Mutating an antibody Fv against a bacterial YcfA family protein

The target, a YcfA family protein or possibly one domain of it: MPNRHPLTLKDFIKKLKKFGVVSMARSRGKGSEIILLKPDSEGSTKGAQYPIKNHGKKTTIHVPVIKAALRRFDINEDEFWN

The starting Fv: VH: QVQLVQSGSELKKPGASVKVSCKASEYTKTAISINWVKQAPGQGFEWMGWIDVGNGKPTYAQGFTGRFVFSLDTSVSTAYLQISSLKAEDTATYYCANRTVEDVSYWGQGTTVTVSS VL: DVVMTQTPPSLPVNPGEPASISCRSSQSLVYIDGDTYLHWYLQKPGQSPQLLIYKVSNRFSGVPDRFSGSGSGTDFTLKISWVEAEDVGVYFCSQSTQTPQTFGGGTKLEIK

Predicted complex (target, then binder):
């Protein structure tokens, strides 16, 4: 299996975009959450969601959280890491 | 296409109140929030804050935390801006604008509130 | 608050000529998700603002390909490859990277 490793929040979001997942922030203030969303239709705010805490530029998404998010979005792990 | 339709322009005296409505044709699925923006005569735009479509919680920009109230009636897909104790400096055109996932915004046509003694 | 500085304030052009509008921010508009929330609007006379370009360079649906956006960080440009009579109005940039949302002062485009 390819190396499965923590990702920065930016890189995680970038990879997820290839699978139809968008980021949605209710606000862009301190302590806000970013909502990862797989819309049920184009432009919709509804669909599968996974909240991520914003801890700043260096926010790290660890492998267990990555796996949980991929499961939530029904994304194949091998496809995501390749 | 999403369309935001605002209530008509109003002429008010100092100390009165005004309530501006903003009705969307179909925005409950795509809108995260409804934002309110002020444009004073001959001036640029000033963001006043927003109301969250999902939970109805308003957030006010600094300078708009007193006499300004945002509300939402989801049963008729309408957001409201109420301004109490009107002052001359409240004379402006007020816009509602939705915010979607990509931060794409559609704007209402604007409501001009004129406050004069 | 992020200050948006827009130039020029007025832009008279002949039909068919190119036009260029600059927008600079007092701090980077790159958000932690990697996106840059810098947008361009046109407010035609007597109308509400309409979106032209979102997130620096993405042309909104129905916007002619003669409009393009570019830039990064703090320095952004809207270009019109050739100006048509229907392009008259006030152009402005907006940032939504950091609360509160803020706007450029506008550029009034006029036909000479």
């Amino acid at each position: 299996m390819p190396n499965r490793h923590p990702l920065t929040l930016k890189d995680f979001i970038k990879k997820l975009k290839k699978f139809g997942v968008v980021s949605m922030a209710r606000s862009r203030g301190k302590g806000s959450e970013i909502i990862l969303l797989k819309p049920d239709s184009e432009g919709s705010t509804k669909g599968a969601q996974y909240p991520i805490k914003n801890h700043g530029k260096k926010t790290t998404i660890h492998v267990p959280v990555i796996k949980a998010a991929l499961r939530r979005f029904d994304i194949n792990e091998d496809e995501f890491w390749n | 296409q999403v369309q935001l339709v605002q209530s008509g322009s109003e002429l008010k005296k100092p100390g009165a109140s005004v309530k501006v409505s903003c009705k969307a044709s179909e925005y409950t699925k795509t809108a995260i929030s409804i934002n309110w923006v002020k444009q004073a005569p001959g001036q640029g735009f000033e963001w006043m804050g927003w109301i969250d479509v999902g939970n109805g919680k308003p957030t006010y920009a600094q300078g708009f935390t007193g006499r300004f109230v945002f509300s939402l009636d989801t049963s008729v897909s309408t957001a409201y801006l109420q301004i109490s104790s009107l002052k001359a400096e409240d004379t402006a055109t007020y816009y509602c604008a939705n915010r979607t996932v990509e931060d794409v915004s559609y704007w209402g046509q604007g409501t001009t509130v004129t406050v004069s003694s | 608050d992020v200050v948006m500085t827009q130039t020029p304030p007025s832009l008279p052009v002949n039909p068919g000529e190119p036009a260029s509008i600059s927008c600079r921010s007092s701090q980077s508009l790159v958000y932690i998700d990697g996106d840059t929330y810098l947008h361009w609007y046109l407010q035609k006379p007597g109308q509400s603002p309409q979106l032209l370009i979102y997130k620096v360079s993405n042309r909104f649906s129905g916007v002619p390909d003669r409009f393009s956006g570019s830039g990064s960080g703090t320095d952004f440009t809207l270009k019109i490859s050739w100006v048509e009579a229907e392009d008259v109005g006030v152009y402005f940039c907006s940032q939504s990277t950091q609360t509160p949302q803020t706007f450029g002062g506008g550029t009034k485009l006029e036909i000479k």

The site centred on the target's Val22–Met24 strand and the loop after it, which carries Arg26 and Arg28. The heavy chain also reached the target loop around Thr45, while light CDR1 lay against target Leu9, Ile34, Asn54 and Lys57. Numbering is sequential along each chain rather than by an antibody scheme, and binder residues are marked heavy or light.

All structures here were predicted, and every judgement of binding was computed from their interfaces, not measured. Each variant was compared with the parent sequence, meaning the best design up to that point.

1. Heavy I32R/V101I changed two hydrophobic contacts: heavy Ile32 had packed against target Met24, and heavy Val101 against target Val22 and Thr45. Under these mutations the predicted interface became much weaker. No reliable pose emerged. A long, charged arginine beside a methionine seemed a likelier culprit than one added carbon at heavy 101.

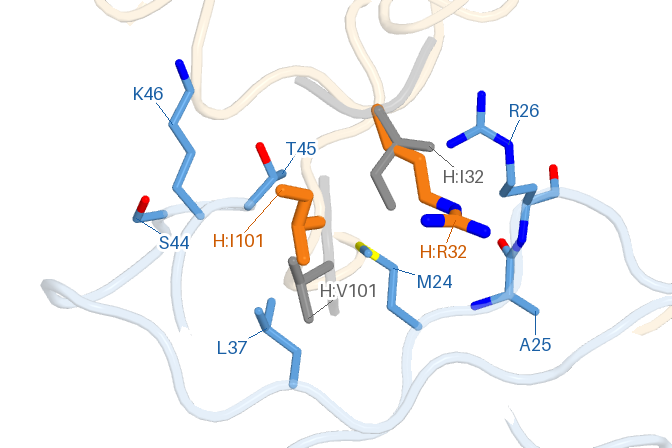
Heavy I32R/V101I overlaid on the parent pose near target Met24 and Thr45, with old side chains gray, new ones orange and target residues blue. Throughout, dashed lines are the polar contacts of just the one model drawn; a bond that most other predictions lack is treated as absent in the text.

2. In heavy T30Q/D52Y/V101Y, heavy Thr30 had rested on target Gly43, heavy Asp52 had formed a salt bridge with target Arg26, and heavy Val101 had touched target Val22 and Thr45. Predicted affinity was greatly reduced. The Fv could not be placed with confidence, plausibly because a charge pair was removed while all three side chains grew.

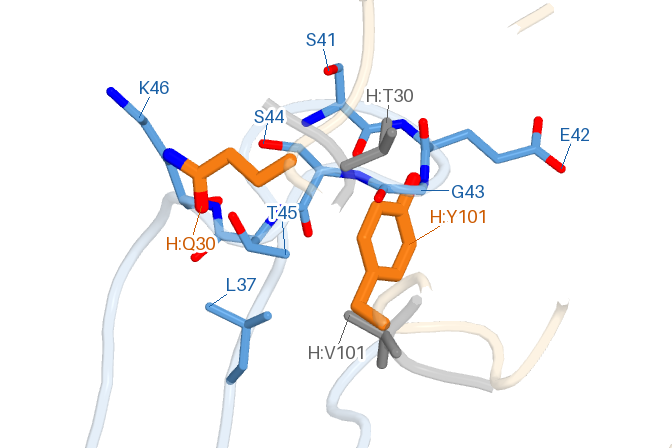
Heavy T30Q/V101Y overlaid on the parent pose beside target Leu37, Gly43 and Thr45.

3. Heavy R99G with light D33L replaced two hydrogen-bonding residues. Heavy Arg99 had bonded to the backbone of target Ala25 and Arg26, despite lying near the like charge of target Arg28, and light Asp33 had bonded to target Ser23. The modelled complex seemed far more loosely bound, with no dependable pose. Neither new side chain can hydrogen-bond, which probably outweighed any relief of charge repulsion.

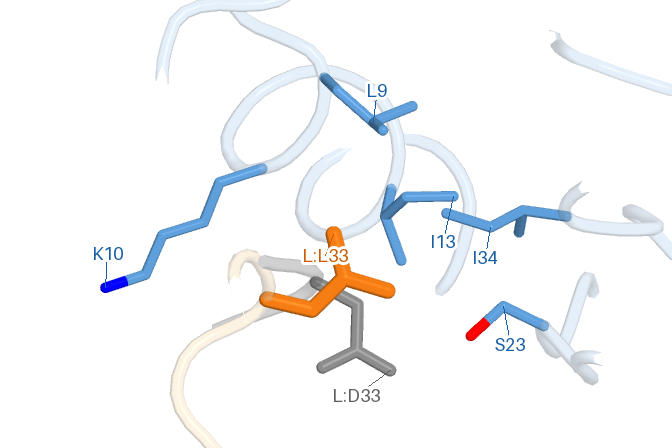
Light D33L among target Leu9, Ile13, Ser23 and Ile34.

4. Heavy R99V/D103Q with light I32S altered heavy Arg99's backbone contact, the salt bridge from heavy Asp103 to target Arg28, and light Ile32, which had packed against target Leu9, Ile34, Asn54 and Lys57. Modelling suggested that this severely hindered recognition. No convincing complex formed; hydrogen bonds, a charge pair and hydrophobic packing were presumably given up together.

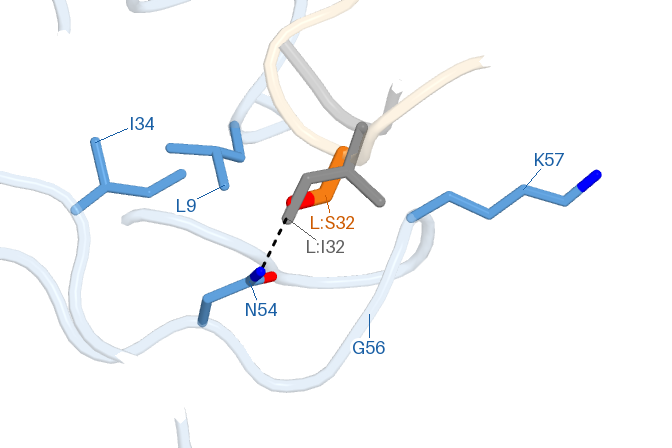
Light I32S beside target Leu9, Ile34, Asn54 and Lys57.

5. Heavy E102D/V104L came with light Y31F. Heavy Glu102 had only grazed target Val22, heavy Val104 had no lasting contact, and light Tyr31 had lain against target Arg28. The prediction was a probable impairment. Light Phe31 kept that packing and added target Ile34, and light Ser96 and Thr99 gained hydrogen bonds to target Arg28. However, heavy Arg99 lost its backbone bonds and heavy Val101 left target Val22, suggesting that the mutations had unsettled heavy CDR3.

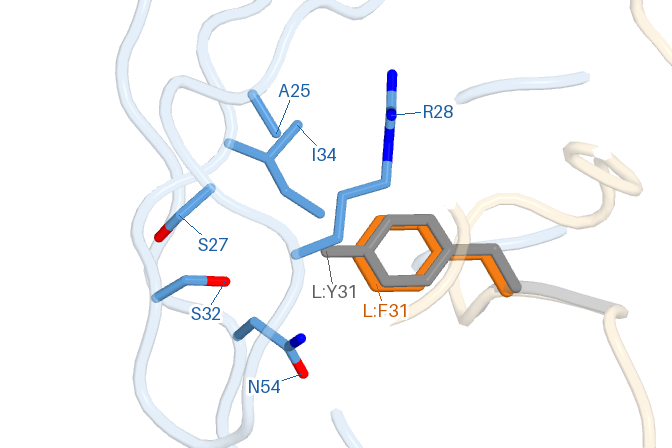
Light Y31F near target Arg28, Ile34 and Asn54.

6. Heavy D52A with light S96Q involved both target arginines: heavy Asp52 had paired with Arg26, and light Ser96 had bonded to Arg28 through its own backbone. The interface was predicted to become much weaker. The Fv took a different pose in which neither new residue held a steady contact. Losing the salt bridge, or crowding target Arg28 with glutamine, could have displaced it.

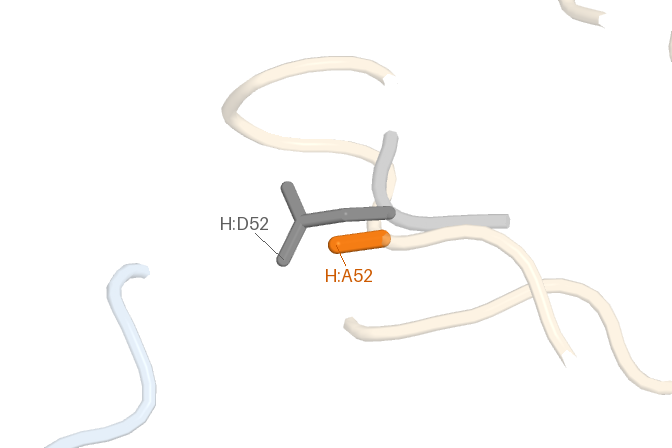
Heavy D52A with the parent laid onto the variant's pose, where no target residue is near enough to be drawn.

7. Heavy I32F was combined with light G34S/Y37L/T97A. Heavy Ile32 had packed on target Met24 and light Tyr37 on target Arg28, while light Gly34 and Thr97 had brushed target Lys10 and Arg28, respectively. Computed affinity fell sharply, and the pose was uncertain. Extra bulk against the methionine and the loss of a ring against the arginine were both plausible causes.

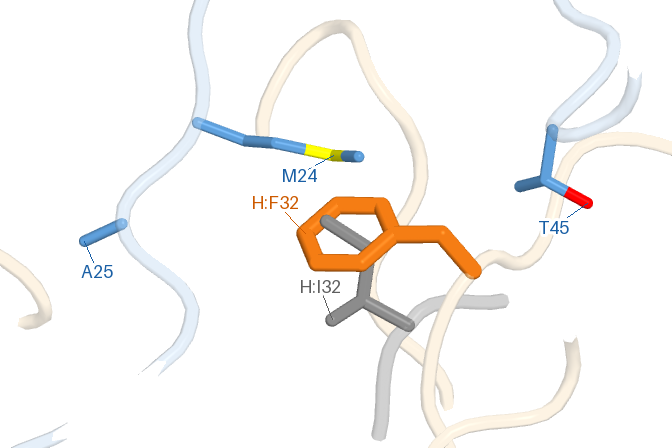
Heavy I32F next to target Met24, Ala25 and Thr45.

8. Heavy N55Q with light Y31Q changed heavy Asn55, which made no persistent contact, and light Tyr31, which had packed against target Arg28. The predicted complex seemed far looser, with no trustworthy placement. Suspicion fell on the light-chain mutation, since an aromatic ring offers arginine a broad, flat surface that glutamine cannot match.

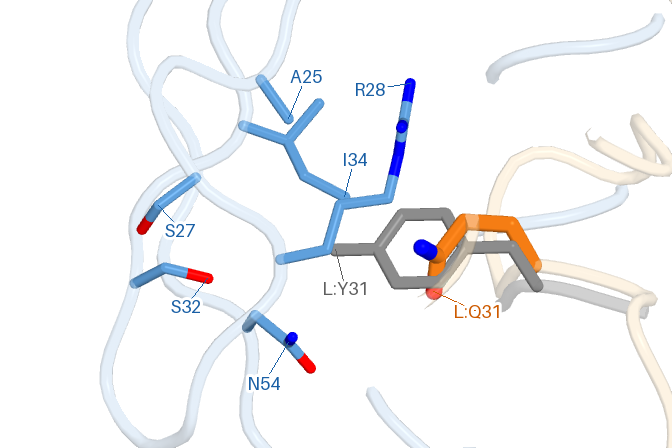
Light Y31Q overlaid on the parent pose near target Arg28, Ile34 and Asn54.

9. In heavy V101S/D103W with light Y37L, heavy Val101 had touched target Val22 and Thr45, while heavy Asp103 and light Tyr37 had both engaged target Arg28. Modelling pointed to badly hindered recognition. No pose was secure, probably because the arginine lost its counter-charge and a neighbouring ring at once, although the polar serine may also have cost packing.

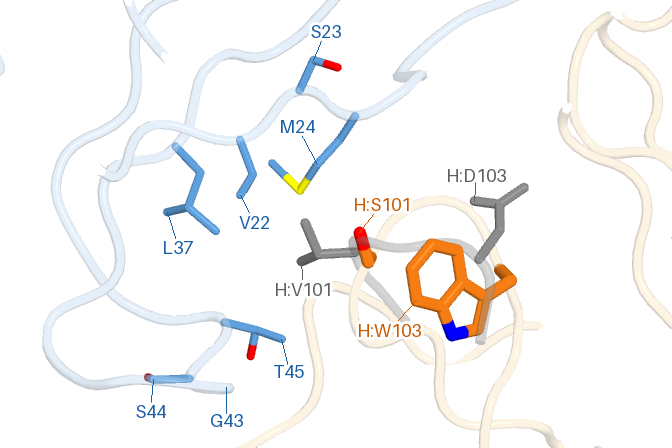
Heavy V101S/D103W with target Val22, Met24, Leu37 and Thr45.

10. Heavy A31L/E102R changed two peripheral residues, heavy Ala31 having skimmed target Thr45 and heavy Glu102 target Val22. The computed verdict was a probable impairment. Heavy Leu31 remained marginal, and heavy Arg102 only just reached target Glu42. Light Asp33 and Thr99 gained backbone hydrogen bonds to target Lys17 and Arg28, respectively, and light Lys55 no longer sat near target Lys17's like charge. These contacts did not explain the decline.

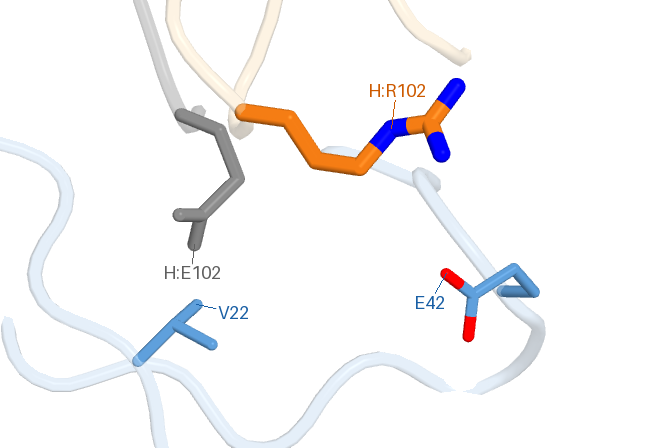
Heavy E102R near target Val22 and Glu42.

11. Heavy A31S accompanied light Y31F/D33N/T99I. Light Tyr31 had packed on target Arg28 and light Asp33 had bonded to target Ser23; heavy Ala31 and light Thr99 had made glancing contact with target Thr45 and Arg28, respectively. The predicted interface became much weaker, and no credible pose was found. Light Phe31 had been compatible with a pose in variant 5, so the other mutations probably contributed, perhaps through the lost charge at light 33.

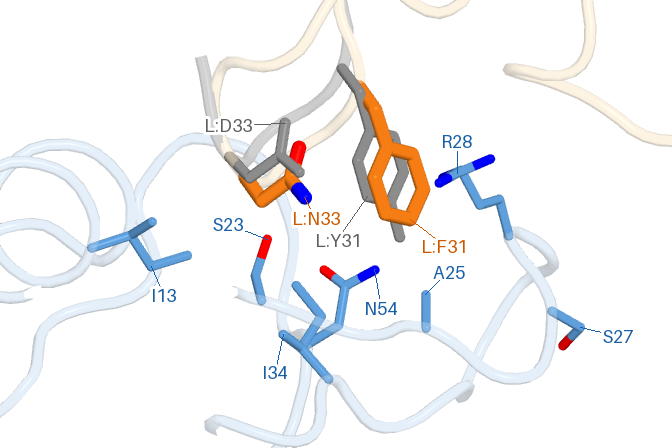
Light Y31F/D33N overlaid on the parent pose beside target Ser23, Arg28 and Asn54.

12. Heavy W50F with light I32V trimmed two hydrophobic residues. Heavy Trp50 had covered target Arg26 and Ser27, and light Ile32 had met target Leu9, Ile34, Asn54 and Lys57. Predicted affinity improved, and this variant became the parent sequence. Heavy Phe50 packed on target Ser27, light Val32 exchanged target Ile34 for Gly56, and light Thr99 gained a bond to the backbone of target Gly29. Smaller side chains of the same character may have let the Fv seat better, though neither could be credited alone.

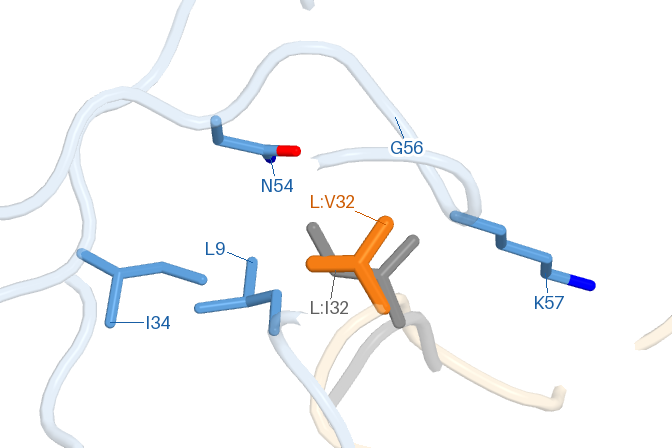
Light I32V among target Leu9, Asn54, Gly56 and Lys57.

13. Heavy T30H came with light V32M/D33W/Y37V. Heavy Thr30 had touched target Gly43, light Val32 the patch around target Leu9, light Asp33 target Ser23, and light Tyr37 target Arg28. The modelled complex seemed much more loosely bound and had no reliable pose. Two larger side chains may have crowded light CDR1, while the arginine again lost an aromatic neighbour.

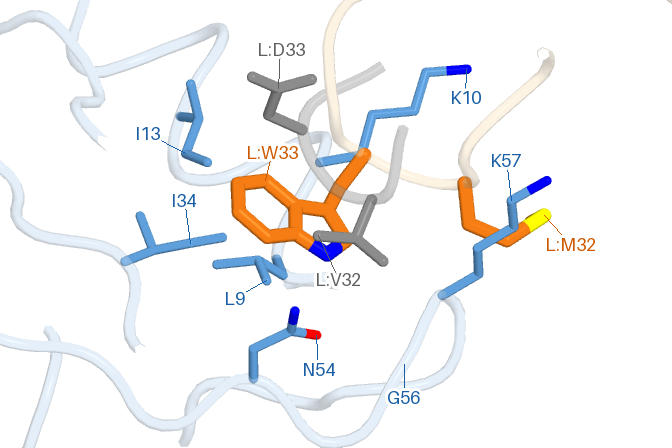
Light V32M/D33W overlaid on the parent pose near target Leu9, Ile13 and Lys57.

14. Heavy D52Q/D103Y with light Y31F/V32S changed the aspartates paired with target Arg26 and Arg28. Light Tyr31 had packed on target Arg28 and Ile34, and light Val32 on the target's Leu9 patch. Modelling suggested that recognition was greatly hindered. The Fv found no convincing placement, as might be expected with both arginine salt bridges removed and a hydrophobic contact made polar.

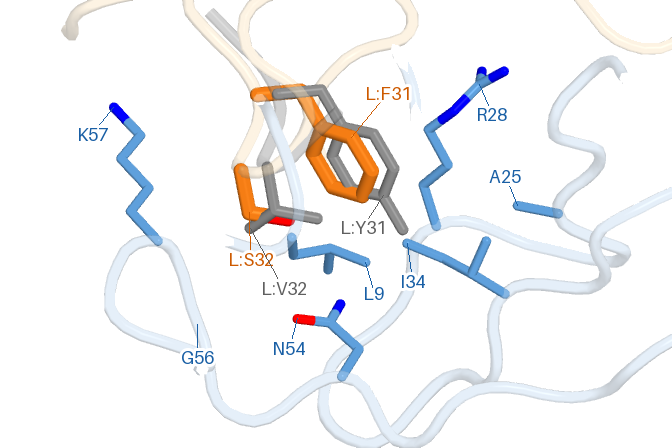
Light Y31F/V32S overlaid on the parent pose with target Leu9, Arg28, Ile34 and Asn54.

15. In heavy I32V with light Y31F/S96D/T99S, heavy Ile32 had packed on target Met24 and light Tyr31 on target Arg28 and Ile34. Light Ser96 had bonded to target Arg28, and light Thr99 to the backbone of target Gly29. The prediction was a probable impairment. Both packing contacts survived, light Asp96 added a salt bridge to target Arg28, and light Ser99 switched to that arginine's backbone. Heavy Phe50 shifted from target Ser27 to Arg26, and heavy Val101 regained target Thr45. The contacts gave no clear reason for the drop, but an extra charge pair did not guarantee a better prediction.

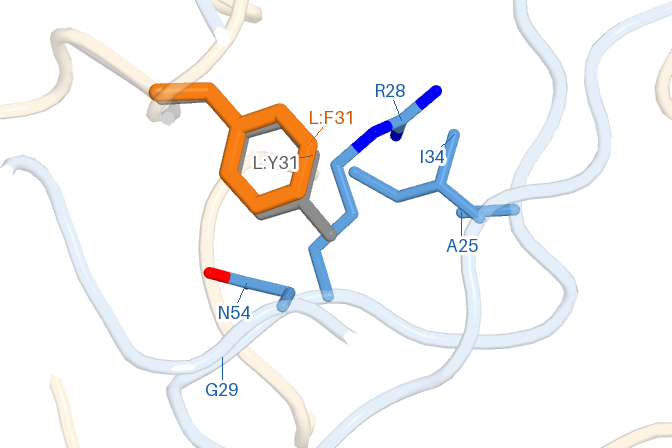
Light Y31F beside target Arg28, Gly29, Ile34 and Asn54.

16. Heavy V101I/E102T was joined by light F60L/Q98D. Heavy Val101 had packed on target Val22, light Gln98 had grazed target Arg28, and heavy Glu102 and light Phe60 had no steady contact. The predicted interface became stronger, making this the new parent sequence. Heavy Ile101 reached both target Val22 and Thr45, while light Asp98 stayed at the fringe of target Arg28 and Gly29. Light Thr99 moved its bond from target Gly29 to Arg28, and light Asp35 lost its salt bridge to target Lys17. Fuller packing by isoleucine may have helped, and its presence here pointed to heavy I32R as the trouble in variant 1.

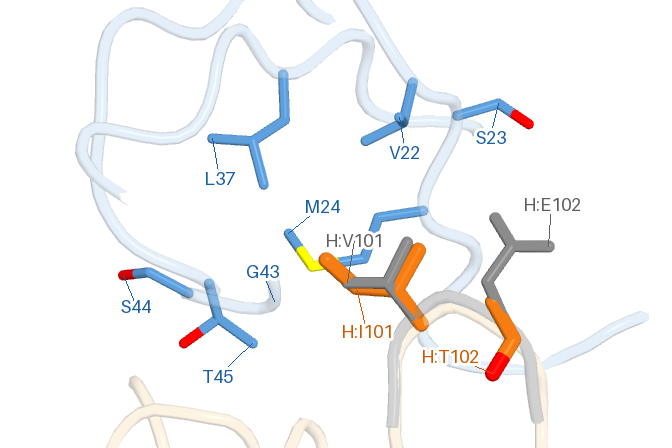
Heavy V101I/E102T near target Val22, Met24 and Thr45.

17. Heavy A31Q came with light Y37W/S96N. Heavy Ala31 had brushed target Thr45, light Tyr37 had packed on target Arg28, and light Ser96 had bonded to that arginine through its backbone. Computed affinity improved, and the variant was carried forward as the parent sequence. All three positions kept their contacts, while heavy Lys29 gained a salt bridge to target Asp40 and packing on target Ser44 and Lys46. The broader indole may have covered the arginine better, and heavy Gln31 may have repositioned its loop, but the effects could not be separated.

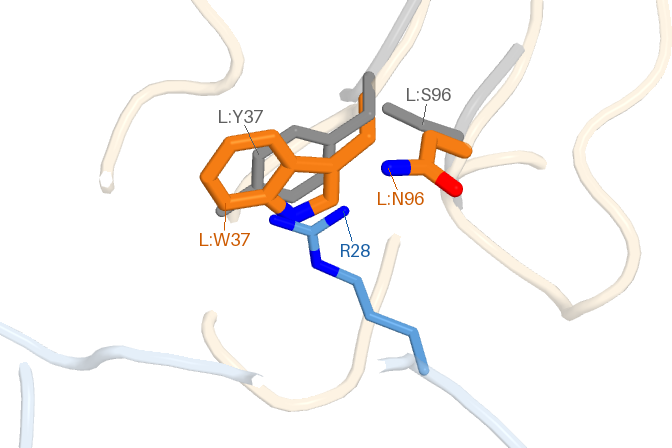
Light Y37W/S96N beside target Arg28.

18. Heavy F50V with light Y31L replaced two rings. Heavy Phe50 had packed on target Arg26, and light Tyr31 had packed on target Arg28 and Ile34 while hydrogen-bonding to target Asn54. The predicted complex seemed far more loosely bound, without a dependable pose. Hydrophobicity alone was apparently insufficient, as branched side chains offer neither flat faces for the arginines nor a hydroxyl for the asparagine.

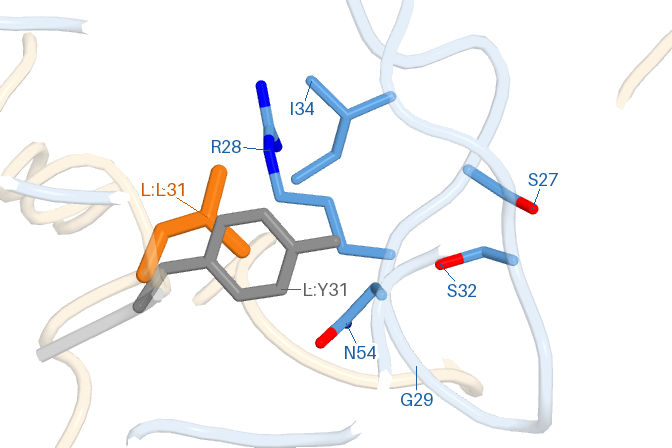
Light Y31L overlaid on the parent pose near target Arg28, Ile34 and Asn54.

Variant 17 was the best overall, with a confidently modelled interface and far better predicted binding than the start. It carried heavy A31Q/W50F/V101I/E102T and light I32V/Y37W/F60L/S96N/Q98D.

The final Fv: VH: QVQLVQSGSELKKPGASVKVSCKASEYTKTQISINWVKQAPGQGFEWMGFIDVGNGKPTYAQGFTGRFVFSLDTSVSTAYLQISSLKAEDTATYYCANRTITDVSYWGQGTTVTVSS VL: DVVMTQTPPSLPVNPGEPASISCRSSQSLVYVDGDTWLHWYLQKPGQSPQLLIYKVSNRLSGVPDRFSGSGSGTDFTLKISWVEAEDVGVYFCSQNTDTPQTFGGGTKLEIK

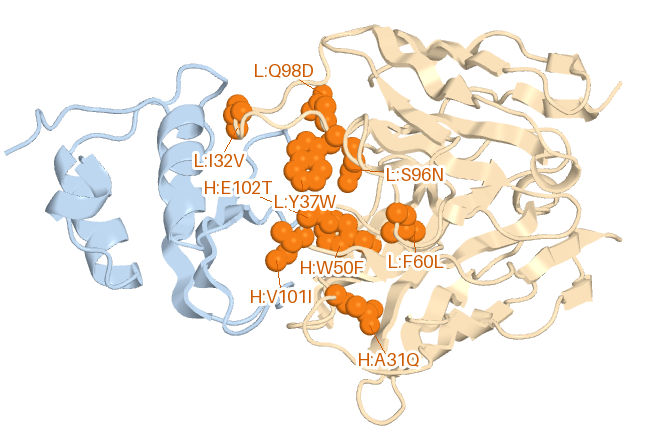
The final complex, with the target pale blue, the binder pale orange and side chains that differ from the start as orange spheres.

Because every variant combined mutations, the preferences at single positions remain inferences. Above all, the predictions favored giving each of the target's two loop arginines an acid and an aromatic partner: heavy Asp52 and Phe50 for target Arg26, and heavy Asp103 with light Tyr31 and Trp37 for target Arg28. Hydrogen bonds from heavy Arg99, light Asn96 and light Thr99 further held that loop.

Around this core, the predictions favored modest branched hydrophobics, with isoleucine at heavy 32 and 101 against target Met24 and valine at light 32 against target Leu9. Heavy Lys29 and Thr30 held the target's Asp40–Lys46 loop. The changes to avoid were removing either heavy-chain aspartate or heavy Arg99, replacing the rings with non-aromatic residues, and putting bulky or polar side chains at the small hydrophobic contacts. Every variant that replaced light Tyr31, even with phenylalanine, or light Asp33 was also predicted to bind less well.